# Redesigning a three-helix minibinder against a restriction enzyme specificity subunit

## The target site and the starting design

The target was the restriction endonuclease subunit S from Pseudomonadota, possibly a single domain of it. In type I restriction enzymes, this subunit recognises the DNA sequence.

Target sequence: MKYRAYSEYKDSCVEWLGEIPARWTLEKFKYLFQVSNEKNGVEPVGQMLSVSGYRGVEVKEYNDEAKKRTLEEVAEYRVVRKGQLVVNTMWLNYSGLGVSDYEGYVSPAYRAYRFTKNVNKKYIHYLLRSNPYVMAYTSQMQGIRPNSLQIKTDDFQSLPVLLPSVVEQECIAKFLDYELDKIDLLIDKQVRLIELLKEKRQAVISYVVRRGLNHRVKLKVSGNEWLGEVPEHWGVSPGRTHECLVFERYG

Starting binder, 66 residues: NDEEEIKRFIKALKYMIKKATNKEDRDTYRELLDMLQDPDLSKPERRFLKKMIRIVIRAFERKRAQ

Here is the predicted structure of the unmutated complex.
């Protein structure tokens, strides 16, 4: 069952947007944004940033210090100021764009844009990362050439940006912030559970490999729902008990 | 095997960065290498990235053969 939020709708005249609320407007990307050409030079601004399809603009983390860029390498990187739109032109089909909460720099394959009109930046962040827009970018990226993996500049500059009133933009952004925070909290809880189960798996393997040749032991309920049963001697005796973990296998 | 393919891509991209004749190509190769080494990519994202890298490697090899 579908429920309309507004009393009147109109044809947007944009195929992939369909009908929109009658009082909403469309503006071309080029009238809302201007490319920022600021470069680091000899002194980097902040930290290196990247754009992920799930979270948007984030501080780039290196697993290995040797993978970090040198000062010379990043001299040509684009500076990003807080509140600017960052676009990975090769990754738009995976929502490779977003408004940055960070000041830093991005590789030259990215573009940075400053806002030129009074629009709600969080609303824009959600809008341009939404599925209708990602599908639009994907269709415009047809015919990726071997030496160019980017959307055409003219197509991106002409992108219609759907604009409610500024008050509505703020309301939409706040609503989405609230709902997505709840979802992200649940996701974080699931990630922690997965981590704990992986740790349990490793603990079982390590214990059995070291101690599994010693003895069969009686099992007890651990009181931890995720551990289930553990050896009866586990964590009980004052220094003299054999501790041995053996999973009973019935099969 | 996926790990061997990734190792080959890393090696190829590093070579292509060294041999690139213009800044635009070099920046593209560097970004692809950087993305390939990102541990946070989802499996579908990584598969798409590999597809892009294969296209770019093939184009690079074609240029060298000329």

The site was built mostly from loops, with Trp91, Tyr94, Pro108, Tyr110, Pro146 and Leu149 offering nonpolar or aromatic surface, and Lys60, Arg69 and Glu73 offering charge. The binder met it with helices 2 and 3. On helix 2, Met35 packed against Trp91, Glu31 reached Ser107 and Tyr110, and Asp34 paired with Lys60 and Arg69. On helix 3, Phe48, Leu49 and Met52 surrounded Trp91, while Ile55 and Ala59 lay against Pro146.

Every structure and every verdict on binding here was computed; nothing was measured. At each step, one or more mutations were made to the best design so far, which was replaced only if the prediction improved.

## Helix 2 over Trp91 and the 107–110 loop

The first step combined Arg30 to His and Met35 to Glu, both on helix 2, with Leu41 to Met in the following loop. Predicted affinity decreased, and the starting design was kept. Arg30 had formed a salt bridge with target Glu73, whereas His30 only came near Arg69. Glu35 still packed against Trp91 and added hydrogen bonds to Asn88 and Trp91, and Met41 also packed against Trp91. The lost salt bridge may have contributed, but the three mutations cannot be separated.

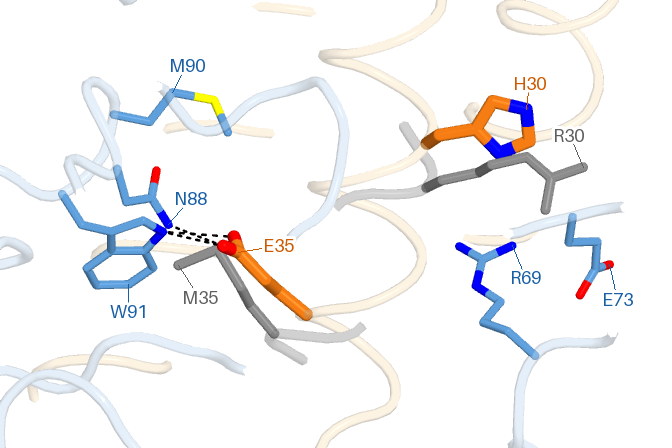
Arg30 to His and Met35 to Glu, with the old side chains in gray, the new ones in orange and target residues, including Arg69, Glu73, Asn88 and Trp91, in blue. Dashes in these pictures mark polar contacts in a single prediction; only those that persist from model to model count as bonds in the text.

The next step joined Asp27 to Ala and Thr28 to Ile on helix 2 with Pro44 to Asp at the start of helix 3. The modelled interface improved, and all three mutations were carried forward. Ala27 packed against Pro108 and Ala109, Ile28 packed against Met90, and Asp44 formed a hydrogen bond to Tyr94. Replacing polar side chains with nonpolar ones beside Pro108 and Met90 probably suited that surface, although the share of each mutation is unknown.

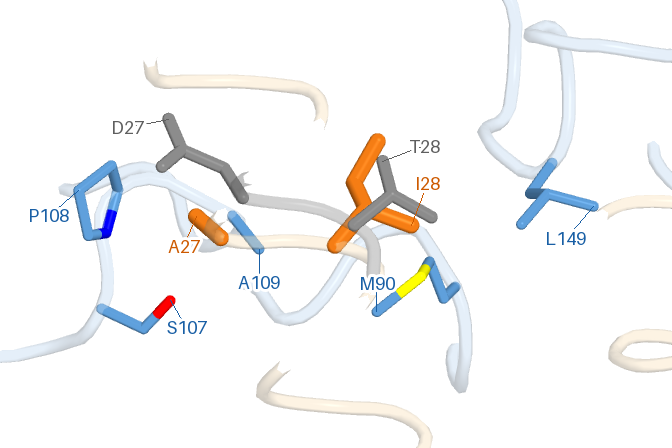
Asp27 to Ala and Thr28 to Ile, near target Met90, Pro108, Ala109 and Leu149.

Two acidic residues were then shortened together, Glu31 to Asp on helix 2 and Glu45 to Asp on helix 3. Predicted affinity decreased sharply, and the mutations were dropped. Glu31 had contacted Met90 and Tyr110, and Glu45 had packed against Trp91 and Tyr94. The model no longer placed the binder with confidence, so no new contacts can explain the result. Charge was unchanged, which leaves the shorter reach as a possible cause.

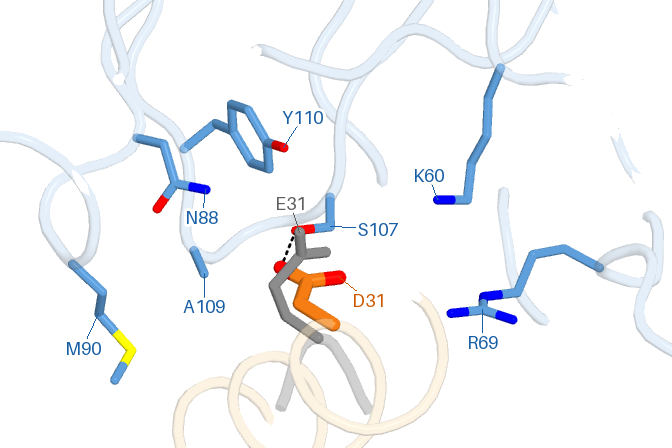
Glu31 to Asp, near target Met90, Ser107, Ala109 and Tyr110.

Met35 to Gln was tested alone on helix 2, and the modelled interface deteriorated; Met35 stayed. Gln35 kept its packing against Trp91 and even gained a hydrogen bond to it, while the hydrogen bond from Asp44 to Tyr94 disappeared. The likely reason is that a polar side chain suited the face of Trp91 less well than nonpolar methionine.

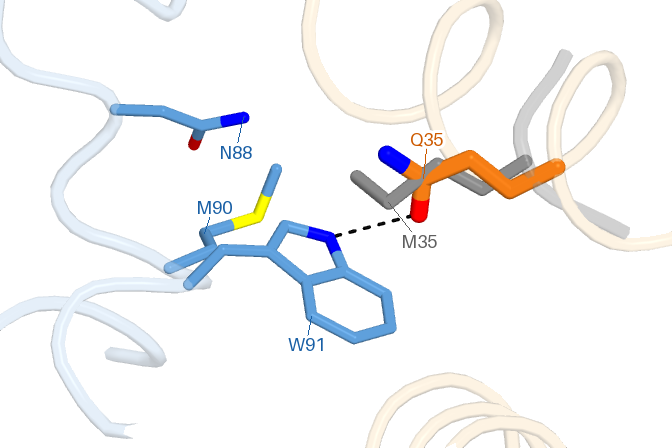
Met35 to Gln, beside target Asn88, Met90 and Trp91.

## Helix 3 against Trp91, Asn93 and Tyr94

Arg30 to Ile on helix 2 was paired with Phe48 to Tyr on helix 3. Predicted affinity increased, and both mutations entered the best design so far. Arg30 had bridged to Glu73 but also sat close to the like-charged Arg69; Ile30 packed instead against Tyr77 and Pro108. Tyr48 kept the packing of Phe48 on Trp91, Asn93 and Tyr94 and added a hydrogen bond to Asn93. Relief from the repulsion at Arg69 may have helped, as may the new hydroxyl, but the step does not divide the credit.

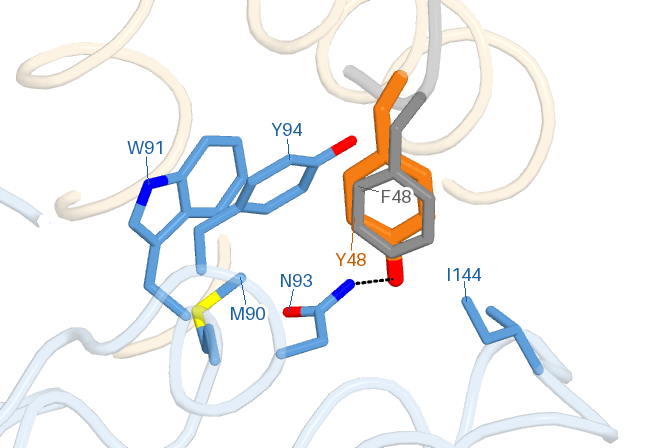
Phe48 to Tyr, near target Trp91, Asn93, Tyr94 and Ile144.

Ala27 to Asn and Glu45 to Asp were introduced together, and the modelled interface deteriorated severely. Neither was kept. Ala27 had packed against Pro108, while Glu45 had packed against Trp91 and Tyr94 and hydrogen-bonded to Trp91. Confidence in the binding pose was lost again, so the contacts do not show which mutation mattered more. The shorter acid at position 45 was common to both such losses, though never tested alone.

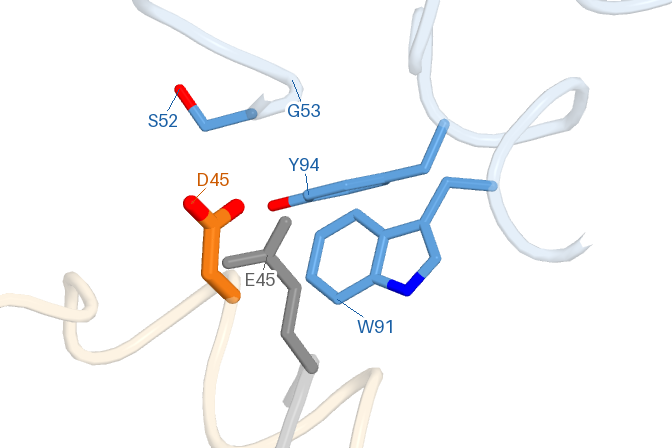
Glu45 to Asp, near target Trp91 and Tyr94.

On helix 2, Arg26 to Ser accompanied Glu31 to Phe. Predicted affinity was essentially unchanged, so the best design so far stood. Arg26 had little contact to lose. Phe31 gave up the hydrogen bonds of Glu31 to Asn88 and Ser107 but packed against Asn88, Met90, Trp91 and Ala109. The larger aromatic surface perhaps offset the lost polar contacts.

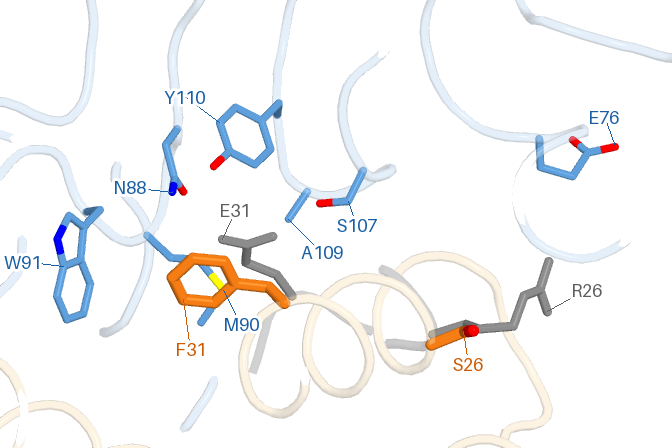
Arg26 to Ser and Glu31 to Phe, near target Glu76, Asn88, Met90, Trp91 and Ala109.

With Tyr48 to Val as the only mutation, on helix 3, the modelled interface deteriorated, and Tyr48 was retained. Val48 still touched Trp91 and Tyr94 but lost both the packing and the hydrogen bond to Asn93; the bond between Asp44 and Tyr94 went too. Valine is smaller, and it lacks both the ring and the hydroxyl, which probably accounts for the weaker prediction.

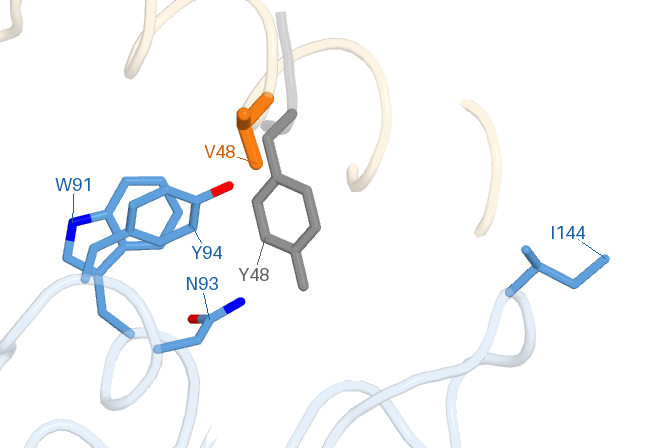
Tyr48 to Val, near target Trp91, Asn93, Tyr94 and Ile144.

Met35 to Val on helix 2 and Glu45 to Leu on helix 3 were combined, and predicted affinity decreased by a large margin. Both were rejected. Val35 and Leu45 still packed against Trp91, and Leu45 against Tyr94 as well, but the hydrogen bond from Glu45 to Trp91 was gone. Leucine cannot replace that polar contact, a plausible part of the loss, though the valine may have contributed.

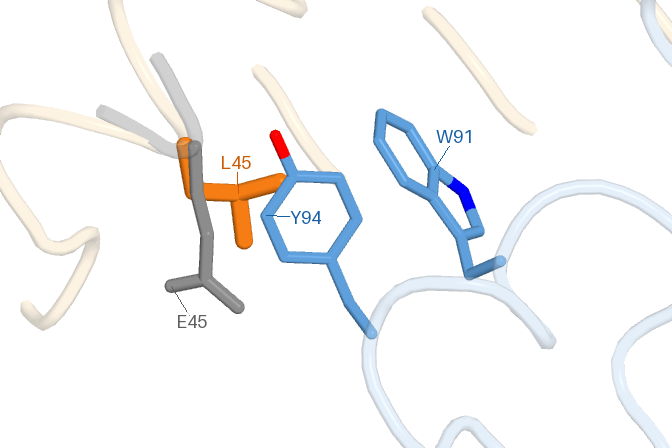
Glu45 to Leu, beside target Trp91 and Tyr94.

## Helix 1 and the Arg69 side of helix 2

Phe9 to Tyr, on helix 1, left the modelled interface much as it was, and the mutation was not adopted. Neither side chain had a steady contact with the target, so the added hydroxyl probably had nothing there to act on.

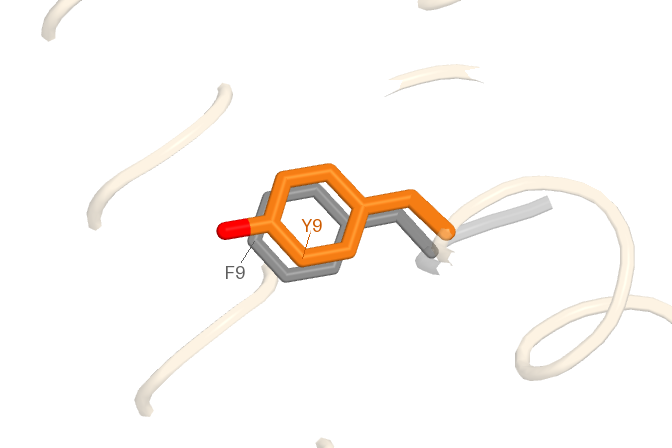
Phe9 to Tyr on helix 1, with no target residue close enough to be drawn.

Leu33 to Arg, on helix 2, also made no real difference to predicted affinity, and Leu33 remained. The leucine had only grazed Arg69. Arg33 formed a salt bridge with Glu73 but lay close to Arg69, so attraction and repulsion may have cancelled.

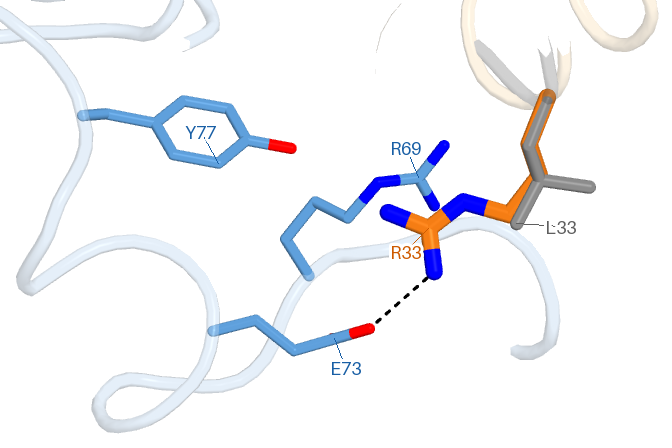
Leu33 to Arg, near target Arg69, Glu73 and Tyr77.

Asp34 to Thr on helix 2 was joined by Glu45 to Ile on helix 3. The modelled interface deteriorated greatly, and neither mutation was kept. Asp34 had formed a salt bridge with Arg69, a hydrogen bond to Tyr77 and a backbone hydrogen bond to Lys60; Thr34 made only slight contacts there. Ile45 kept its packing but lost the hydrogen bond to Trp91. Threonine has no charge to pair with Arg69, a likely but not isolated cause.

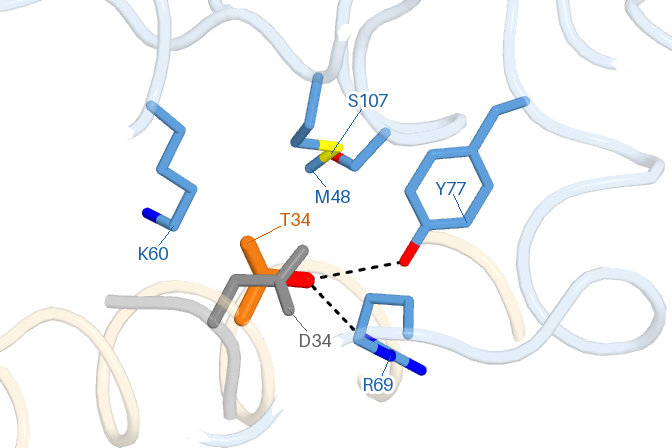
Asp34 to Thr, near target Met48, Lys60, Arg69, Tyr77 and Ser107.

## Helix 2 between Arg69 and Tyr110

Glu31 to Val and Leu33 to Phe, both on helix 2, were combined with Asp44 to Pro on helix 3. Predicted affinity stayed about level, and the best design so far was unchanged. Val31 packed against Met90, Ser107, Ala109 and Tyr110 without the hydrogen bonds of Glu31. Phe33 packed against Arg69, while Pro44 lost the hydrogen bond to Tyr94. Gains in packing may have balanced the polar losses.

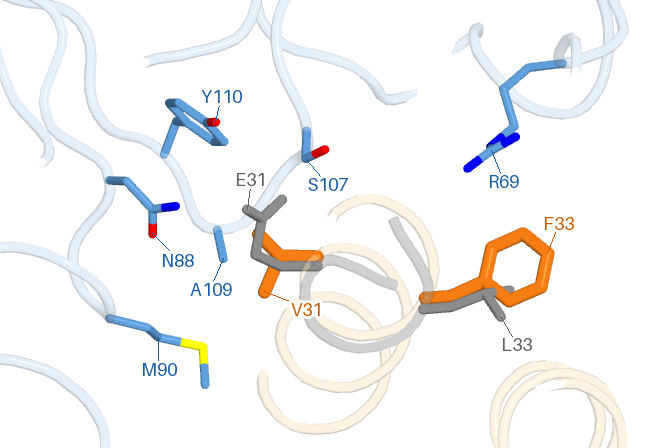
Glu31 to Val and Leu33 to Phe, near target Arg69, Met90, Ser107, Ala109 and Tyr110.

Glu31 to Thr was then made alone, and the modelled interface improved; Thr31 was carried forward. It gave up the hydrogen bond of Glu31 to Asn88, packed against Met90, Ser107, Ala109 and Tyr110, and hydrogen-bonded to the backbone of Ala109. Asp34 also gained a hydrogen bond to Ser107. Threonine probably suited the spot by being compact while keeping a hydroxyl.

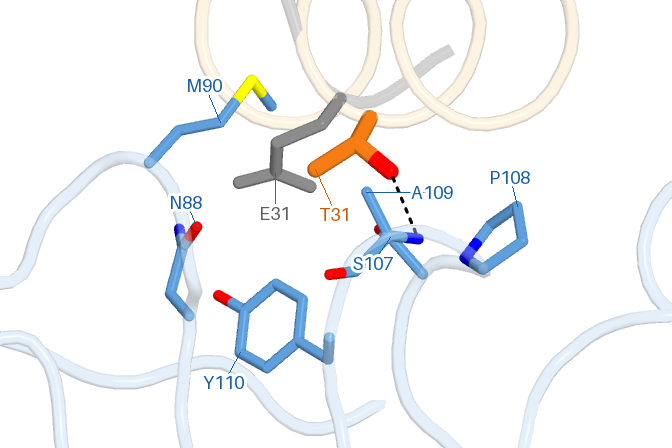
Glu31 to Thr, near target Asn88, Met90, Ser107, Ala109 and Tyr110.

Finally, Met35 to Trp and Gln37 to Arg were made together on helix 2. Predicted affinity decreased, and both were discarded. Trp35 packed against Asn88, Met90 and Trp91 and hydrogen-bonded to Tyr110, yet Arg37 lost the contacts of Gln37 with Lys67 and Arg69. Placing a positive charge near Arg69 was probably unfavourable, but the bulk of Trp35 may also have counted.

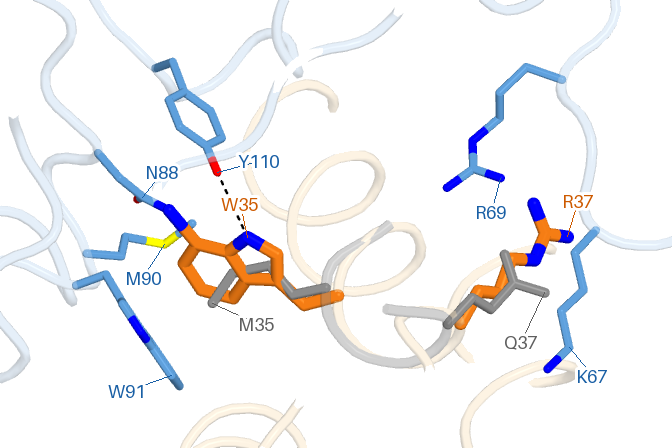
Met35 to Trp and Gln37 to Arg, near target Lys67, Arg69, Trp91 and Tyr110.

The best design overall was therefore the one that had gained Thr31. It also carried Ala27, Ile28, Ile30, Asp44 and Tyr48, and its predicted affinity was far higher than that of the starting design.

Final design: NDEEEIKRFIKALKYMIKKATNKEDRAIYITLLDMLQDPDLSKDERRYLKKMIRIVIRAFERKRAQ

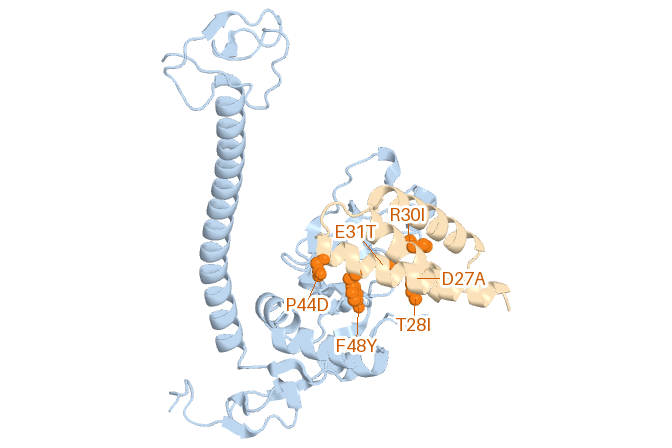
The whole final complex, with the target in pale blue, the binder in pale orange and the side chains that differ from the start as orange spheres.

## What this target wants from a binder

The predictions favored a nonpolar patch on helix 2 facing Met90, Tyr77 and Pro108, supplied by Ala27, Ile28 and Ile30, although these residues arrived in combined steps. At position 31, small threonine was preferred; phenylalanine and valine, tested in company, brought no gain. Position 35 favored methionine: glutamine alone weakened the prediction, and glutamate, valine and tryptophan did no better in combinations.

On helix 3, position 48 called for an aromatic side chain, with tyrosine clearly preferred to valine. Glu45 seemed best left alone, since aspartate, leucine and isoleucine all accompanied large losses, though never as single mutations. Asp44 offered a hydrogen bond to Tyr94, but its own value was not isolated.

Near Arg69, the predictions favored keeping the acid at position 34 and the neutral glutamine at 37, with the same caution about paired mutations. Added positive charge there brought no predicted benefit. Positions 9 and 33 appeared tolerant, and offered little to gain.